Designing a nanobody against a tail assembly chaperone

The target is the Fionnbharthvirus tail assembly chaperone, possibly just one domain of it: MTDTSAVNALLSAKLRPQSTAELAPFGVYAHGGGRGKPVVVTAVYSTPARAFARLADAALLLSAAGYVVEDTRGPSVLVSWPQDAADELAEKRLESFYRWQAFQMRADEARAEYERLDALQEGRA

The starting nanobody, numbered sequentially along its chain: DVQLVESGGGLVQPGGSLRLSCAASESISSINYMAWYRQGPGEQRELVAVINRFGFTAYADSVKGRFTISRDNAKNMVYLLMSNLRPEDTAVYYCNRLRSRPWGQGTQVTVSS

Co-folded model of the target and the binder:
């Protein structure tokens, strides 16, 4: 049971601003959550490098408190309790598998069209 | 998904050093965070070191100053240099990105006189 308020409280207590460049509106914020959904911890900073650096610090703090932390492609990480993370991961794996299958079908179609056109160019068809 | 294979563990005396290696099956240059975790006997797996794609690092308090994580994107390698090892560092060490699973086999580090 991942609680956005608990995550924010931990970050506020342990992940202090290290300069005036880290004061509002900049910082690391927890949001999202709800029944069974992970909390999203997002870094808002003037540069991606600083955002990702502070998220690494946050990941260490949250992991030490017992949370599972998962990366994303953006300046955020997903935070959940171990059981909630296992359930969410299983669901995401299924979604990814079906998306992968769709890409495979499109790739097969494109390859078949390329081979058809190649055969016509060779004068075989 | 990227496959990760850990190596470099072994038996070492207290105060000794080891370098762990993590070989990736494909490019890690776009992975935002690479990490080392460890799991001691009867303990939960804990995150000990993280390195982001820009080279910034963070460490658990228990290993700060003794462990150094690095990544070599050209070789698809992640390393953990462990110095001044203590018996409490005894664990199976795992390389991963920040995620709950899957996990590789890990590499055993045993610190014992």
């Amino acid at each position: 049971m991942t609680d956005t308020s608990a995550v924010n409280a931990l970050l506020s207590a342990k992940l202090r601003p290290q300069s005036t460049a880290e004061l509002a509106p900049f910082g690391v914020y927890a949001h999202g959550g709800g029944r069974g959904k992970p909390v999203v911890v997002t870094a808002v900073y003037s540069t991606p490098a600083r955002a990702f650096a502070r998220l690494a610090d946050a990941a260490l703090l949250l992991s030490a408190a017992g949370y599972v932390v998962e990366d994303t492609r953006g300046p955020s990480v997903l935070v959940s309790w171990p059981q909630d993370a296992a359930d969410e991961l299983a669901e995401k794996r299924l979604e990814s598998f079906y998306r992968w299958q769709a890409f495979q079908m499109r790739a097969d179609e494109a390859r078949a069209e390329y081979e058809r056109l190649d055969a016509l160019q060779e004068g075989r068809a | 998904d990227v496959q990760l294979v850990e190596s470099g563990g072994g038996l070492v005396q207290p105060g000794g050093s080891l370098r762990l290696s993590c070989a990736a099956s494909e490019s890690i240059s776009s992975i935002n965070y690479m990490a080392w975790y460890r799991q001691g006997p009867g303990e939960q797996r804990e995150l000990v070191a993280v390195i982001n794609r820009f080279g910034f690092t963070a460490y658990a308090d228990s290993v700060k100053g003794r462990f150094t994580i690095s990544r070599d994107n050209a070789k698809n390698m992640v390393y953990l240099l462990m110095s001044n090892l203590r018996p409490e560092d005894t664990a199976v060490y795992y390389c991963n990105r920040l995620r709950s699973r899957p996990w590789g086999q890990g590499t055993q580090v045993t610190v014992s006189s």

All structures here are predicted, and the outcomes are computed from them rather than measured.

1. What does Y33L+F56W, in the binder's CDR1 and CDR2, do to the starting design? Prediction: The modelled interface deteriorates sharply. Y33 hydrogen-bonds to the backbone of target F52 and lies against target F52 and A56, while binder F56 covers target A49 and A53. The variant has no reliable placement, so neither the smaller leucine nor the bulkier tryptophan can be singled out.

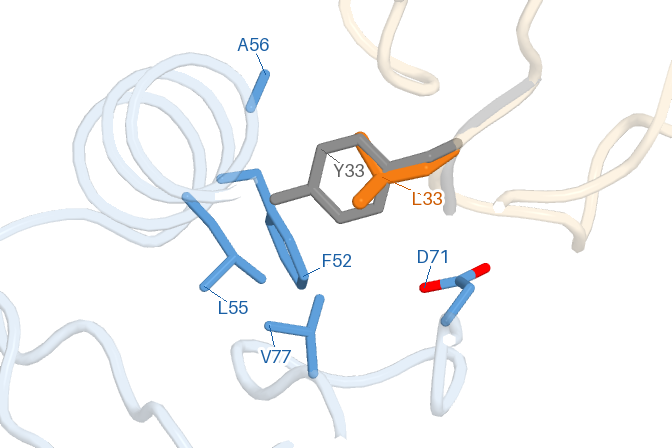
Y33L near target F52, L55 and A56, with the old side chain gray, the new one orange and target residues blue. Here and below, any dashes link polar atoms that lie close in one sampled model; the text follows the consensus of the predictions, so the two can differ.

2. How does S100I+R101I in CDR3 compare with the parent, the best design so far? Prediction: The modelled interface is far worse, with no dependable pose. Binder S100 hydrogen-bonds to target E70 through both backbone and side chain, and binder R101 touches target L89. Isoleucine's side chain cannot hydrogen-bond and may be a poor neighbour for the glutamate.

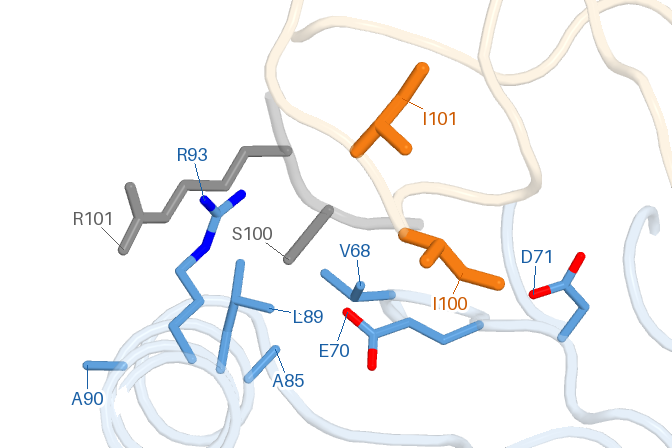
S100I+R101I laid onto the parent's pose, near target E70 and L89.

3. What follows from A58S+S100R, in CDR2 and CDR3? Prediction: The modelled interface improves. Binder S58 keeps alanine's contacts with target A56 and L60 and adds a hydrogen bond to target D57. Binder R100 trades serine's hydrogen bonds for a salt bridge with target E70 and bonds to the backbone of target A85. Both plausibly suit these acidic surroundings, although binder R97 loses its salt bridge to target D71. This becomes the parent.

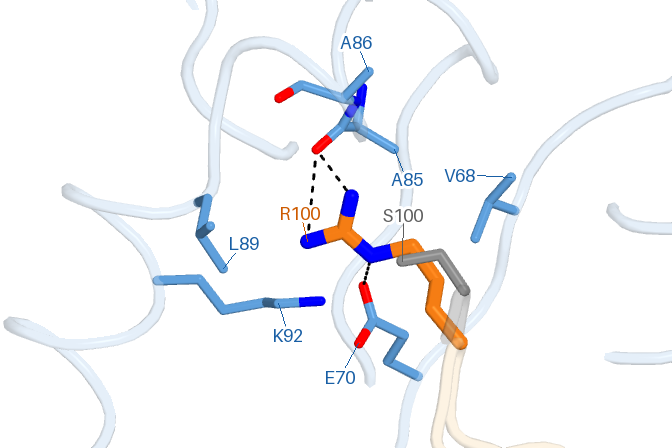
S100R near target E70 and A85.

4. What happens with N32Y+F56K, in CDR1 and CDR2? Prediction: A large deterioration leaves the modelled interface without a credible pose. Binder N32 touches target F52 and hydrogen-bonds to target D71, in a space tyrosine may overfill. Binder F56 rests on target A53, A56 and D57, where lysine would offer a complementary charge but no flat ring.

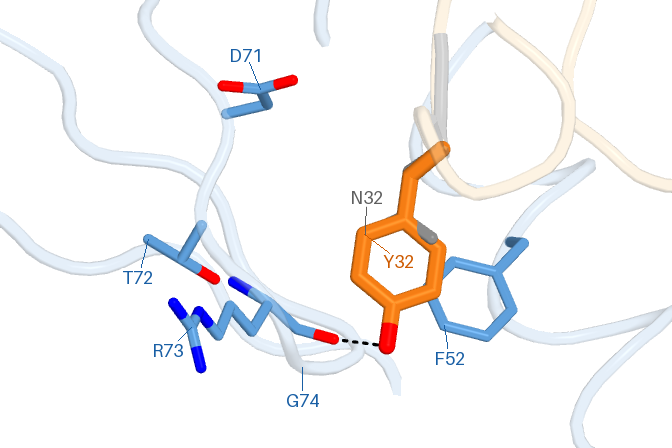
N32Y near target F52, D71 and R73.

5. What is the effect of R100K+R101M in CDR3? Prediction: The modelled interface deteriorates. Binder K100 touches target V68 and E70 but lacks arginine's salt bridge and its bond to target A85. Binder position 101 has no lasting contact before or after, and binder N32 lets go of target D71. Positive charge alone seems insufficient at 100, where arginine's longer, forked end may matter.

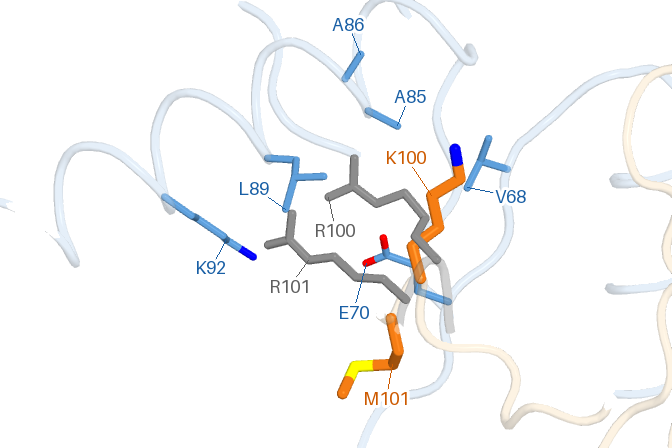
R100K+R101M near target V68, E70 and A85.

6. How does F54W+L98H, in CDR2 and CDR3, fare? Prediction: The modelled interface deteriorates severely, and the binder finds no convincing position. In the parent, binder F54 covers target P48, A49 and F52, and binder L98 pairs backbone to backbone with target D71. A larger ring could disturb the helix contact, or a polar histidine the seating against the strand.

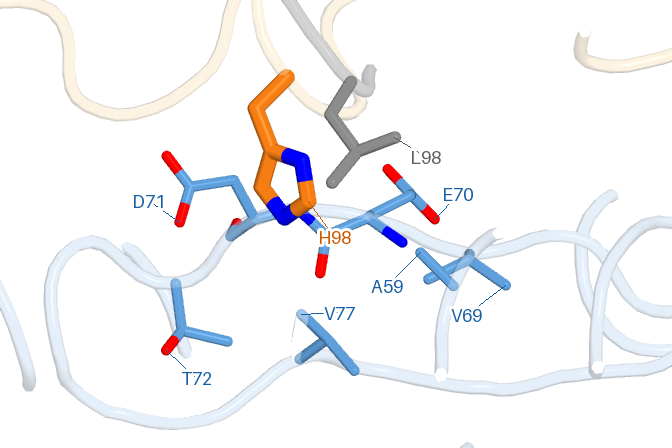
L98H laid onto the parent's pose, near target V69, E70 and D71.

7. What does S58D+R101K, in CDR2 and CDR3, bring? Prediction: The modelled interface falls far behind, and its pose is uncertain. Binder S58 hydrogen-bonds to target D57, so aspartate would put like charges together. That repulsion is the likelier cause, since binder R101 has no stable contact in this parent and lysine preserves its charge.

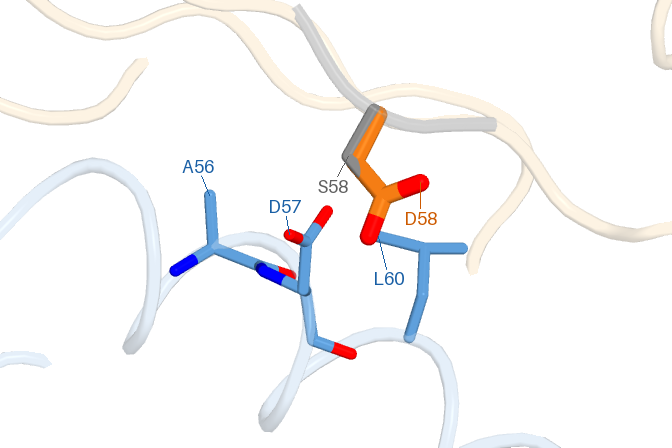
S58D laid onto the parent's pose, near target A56, D57 and L60.

8. How does the design respond to Y33F+R99S, in CDR1 and CDR3? Prediction: There is an improvement in the modelled interface. Binder F33 gives up tyrosine's hydrogen bond to the target backbone, keeps its contacts with target F52, A56 and D71, and reaches target L55. Binder R99 sits near the like-charged target R73, whereas S99 only grazes target V69 and E70. Better nonpolar packing, relief of repulsion or both may be responsible. The pair is carried forward.

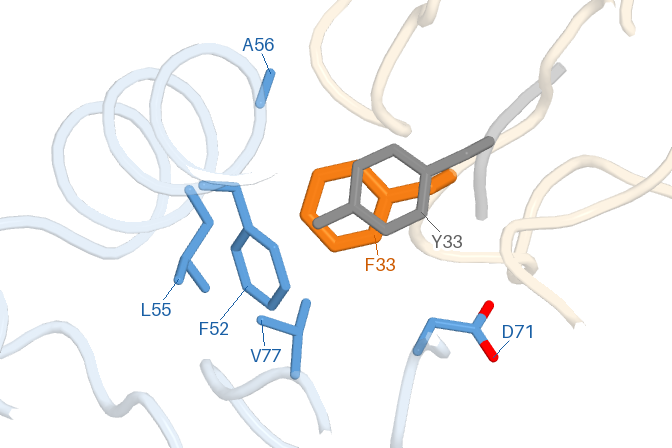
Y33F near target F52, L55, A56 and D71.

9. What comes of N32L+F33T in CDR1? Prediction: The modelled interface deteriorates. Binder L32 still touches target F52 but cannot make asparagine's hydrogen bonds to the backbone of target T72 and R73. Binder T33 bonds to target D71 but abandons the ring's contacts with target F52, L55 and A56. The new polar contacts apparently do not repay these losses.

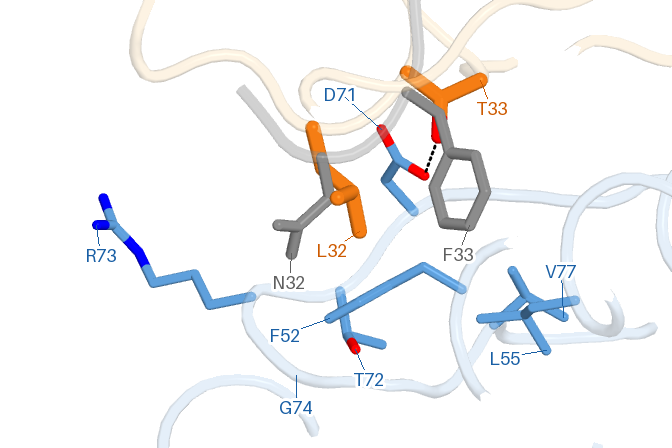
N32L+F33T near target F52, L55, D71 and R73.

10. Where does T57F+S58G in CDR2 lead? Prediction: The modelled interface is much poorer. Binder T57 only brushes target D57, and phenylalanine finds no lasting partner. Binder G58 loses serine's hydrogen bond to target D57 and its contact with target A56, hardly reaching target L60. Removing that side chain may leave a gap or loosen the backbone.

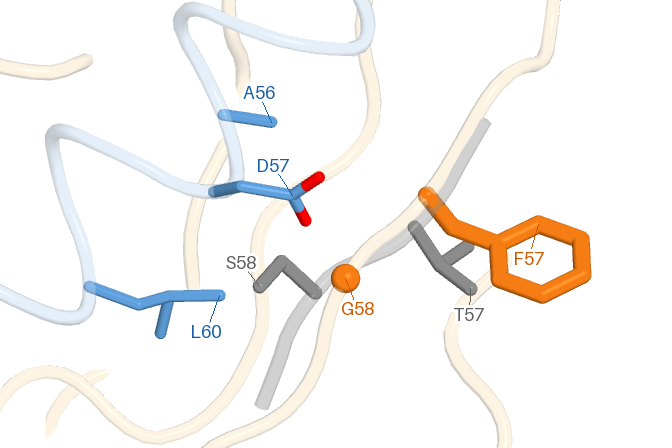
T57F+S58G near target A56, D57 and L60.

11. What does N52A+R101G, in CDR2 and CDR3, change? Prediction: The modelled interface improves. Binder A52 still touches target F52, without asparagine's backbone-directed hydrogen bond. Glycine removes the contacts that binder R101 makes in this parent with target E91 and E95, including a salt bridge to E91. Elsewhere, binder N32 gains a bond to the backbone of target G74, binder F33 reaches target V77, and binder V50 meets target A56. Smaller side chains may let the central contacts settle closer. This is the new parent.

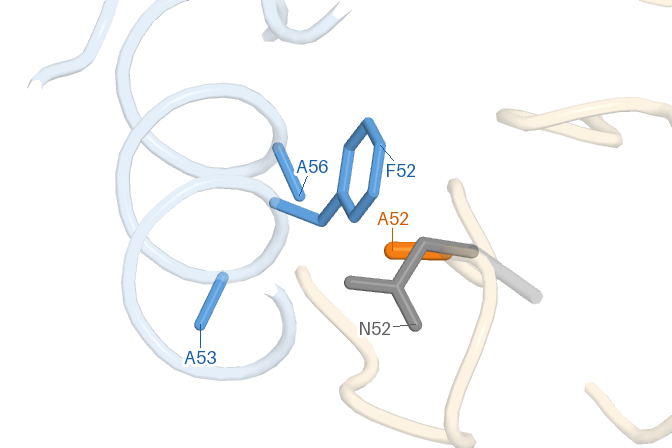
N52A near target F52, A53 and A56.

12. How does N32K+L98A, in CDR1 and CDR3, turn out? Prediction: The modelled interface deteriorates greatly, with no trustworthy pose. Binder N32 bonds to the backbone of target T72, R73 and G74, and lysine would bring positive charge near that arginine. Binder L98 nestles against target A59, V69, E70 and D71, a space alanine would probably underfill.

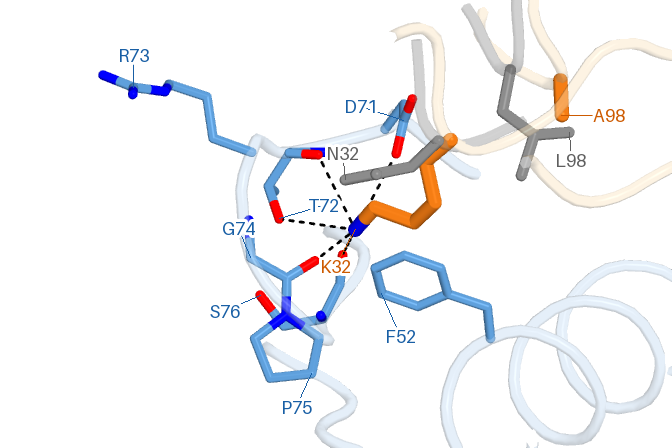
N32K+L98A near target F52, T72, R73 and G74.

13. What results from A52Y+L98Y, in CDR2 and CDR3? Prediction: A steep decline leaves the modelled interface without a reliable arrangement. Binder A52 lies against target F52, and binder L98 fits between the target's helix at A59 and its strand at V69. Tyrosine could crowd either site.

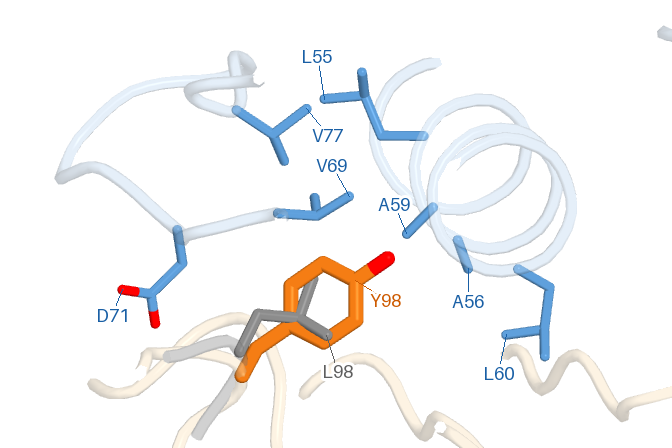
L98Y laid onto the parent's pose, near target A59, V69 and D71.

14. What about N32L+V50I, in CDR1 and CDR2? Prediction: The modelled interface deteriorates. Binder L32 touches target F52, R73 and G74 but forfeits the hydrogen bonds to that loop. Binder I50 meets target A56 and L60, as valine does, while binder F33 loses target V77 and binder A52 and R53 lose target F52. Alongside trial 9, this suggests that position 32 benefits from asparagine's amide.

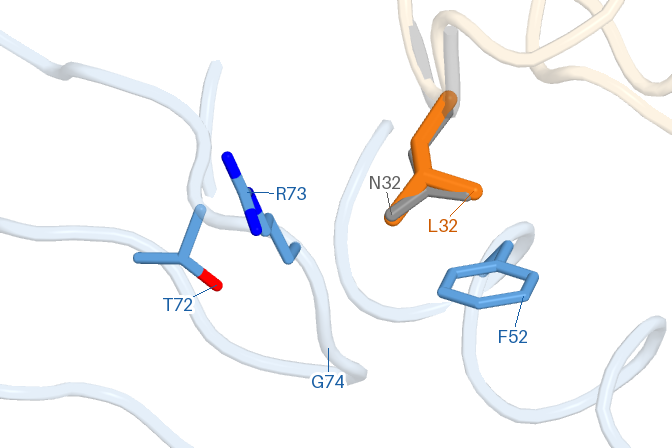
N32L near target F52, T72, R73 and G74.

15. What is the outcome of F54Y+L98Y, in CDR2 and CDR3? Prediction: The modelled interface deteriorates drastically, and no pose is dependable. Tyrosine adds a hydroxyl where binder F54 meets target P48, A49 and F52, and a rigid ring where binder L98 meets target A59 and V69. L98Y is shared with trial 13, making it the stronger suspect, though it is never tested alone.

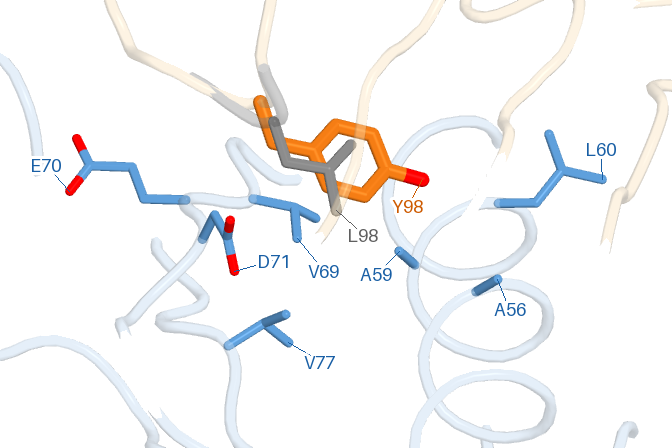
L98Y near target A59, V69 and D71.

16. How does F56S+S58A in CDR2 compare? Prediction: The modelled interface is essentially unchanged. Binder S56 keeps only target A53, losing target A56 and D57. Binder A58 still touches target A56 and L60 but drops the bond to target D57. A new salt bridge from binder R100 to target E88 may compensate, but neither the ring nor the hydroxyl appears essential. The parent is retained.

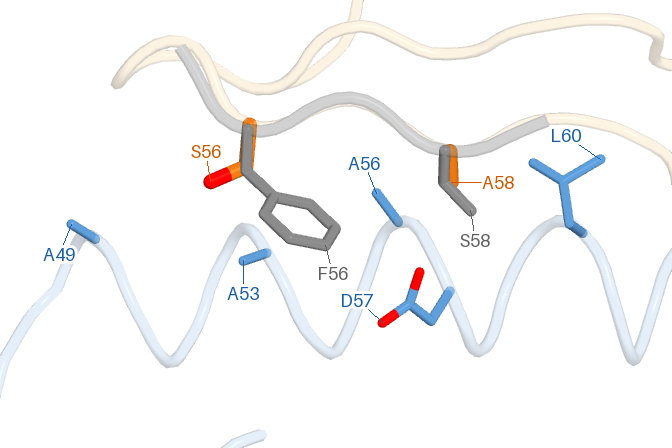
F56S+S58A near target A53, A56, D57 and L60.

17. What does A52W+F54W in CDR2 do? Prediction: The modelled interface deteriorates. Binder W52 takes over target P48, A49 and F52, the patch that binder F54 covers in the parent, while W54 has no persistent contact. Binder N32 also loses its bond to target G74, and binder V50 leaves target A56. The two large rings seem to compete for one surface.

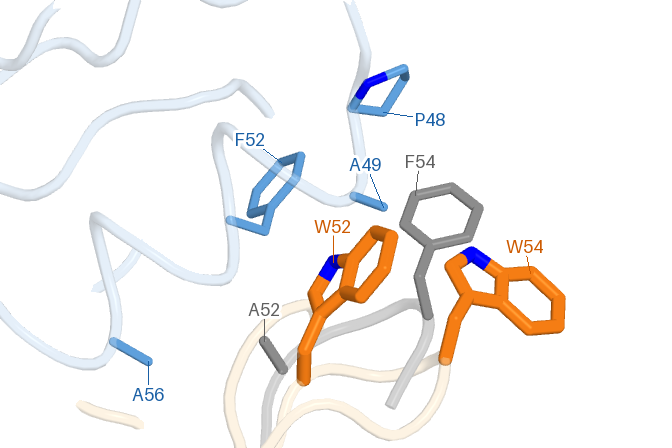
A52W+F54W near target P48, A49 and F52.

The best design comes from trial 11 and carries Y33F+N52A+A58S+R99S+S100R+R101G. Its modelled interface is confidently placed and greatly improved over the start.

Final sequence: DVQLVESGGGLVQPGGSLRLSCAASESISSINFMAWYRQGPGEQRELVAVIARFGFTSYADSVKGRFTISRDNAKNMVYLLMSNLRPEDTAVYYCNRLSRGPWGQGTQVTVSS

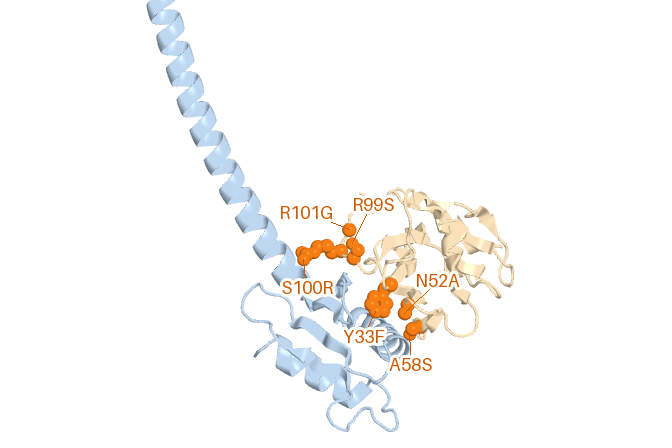
The whole final complex, with the target pale blue, the binder pale orange and side chains that differ from the start as orange spheres.

What does this target want from a binder? Because every replacement comes paired with another, preferences at single positions are inferences. Against the target's helix from P48 to S63, the predictions favor nonpolar cover: phenylalanine at binder 33 and 54, a compact alanine at 52, and V50 and framework L47 over target L60. Binder 58 accepts serine or alanine, and 56 appears able to do without its ring.

Along the target's strand and loop from V69 to G74, the predictions favor backbone hydrogen bonds from binder N32, L98 and S99, with the leucine also filling the space beside target A59. Arginines at binder 97 and 100 pair with target D71 and E70, while 101 needs no side chain.

The predictions argue against replacing binder N32 or L98, enlarging the side chains at binder 52 and 54, and using glycine at 58. They also discourage like charges, whether aspartate at binder 58 beside target D57 or arginine at binder 99 beside target R73.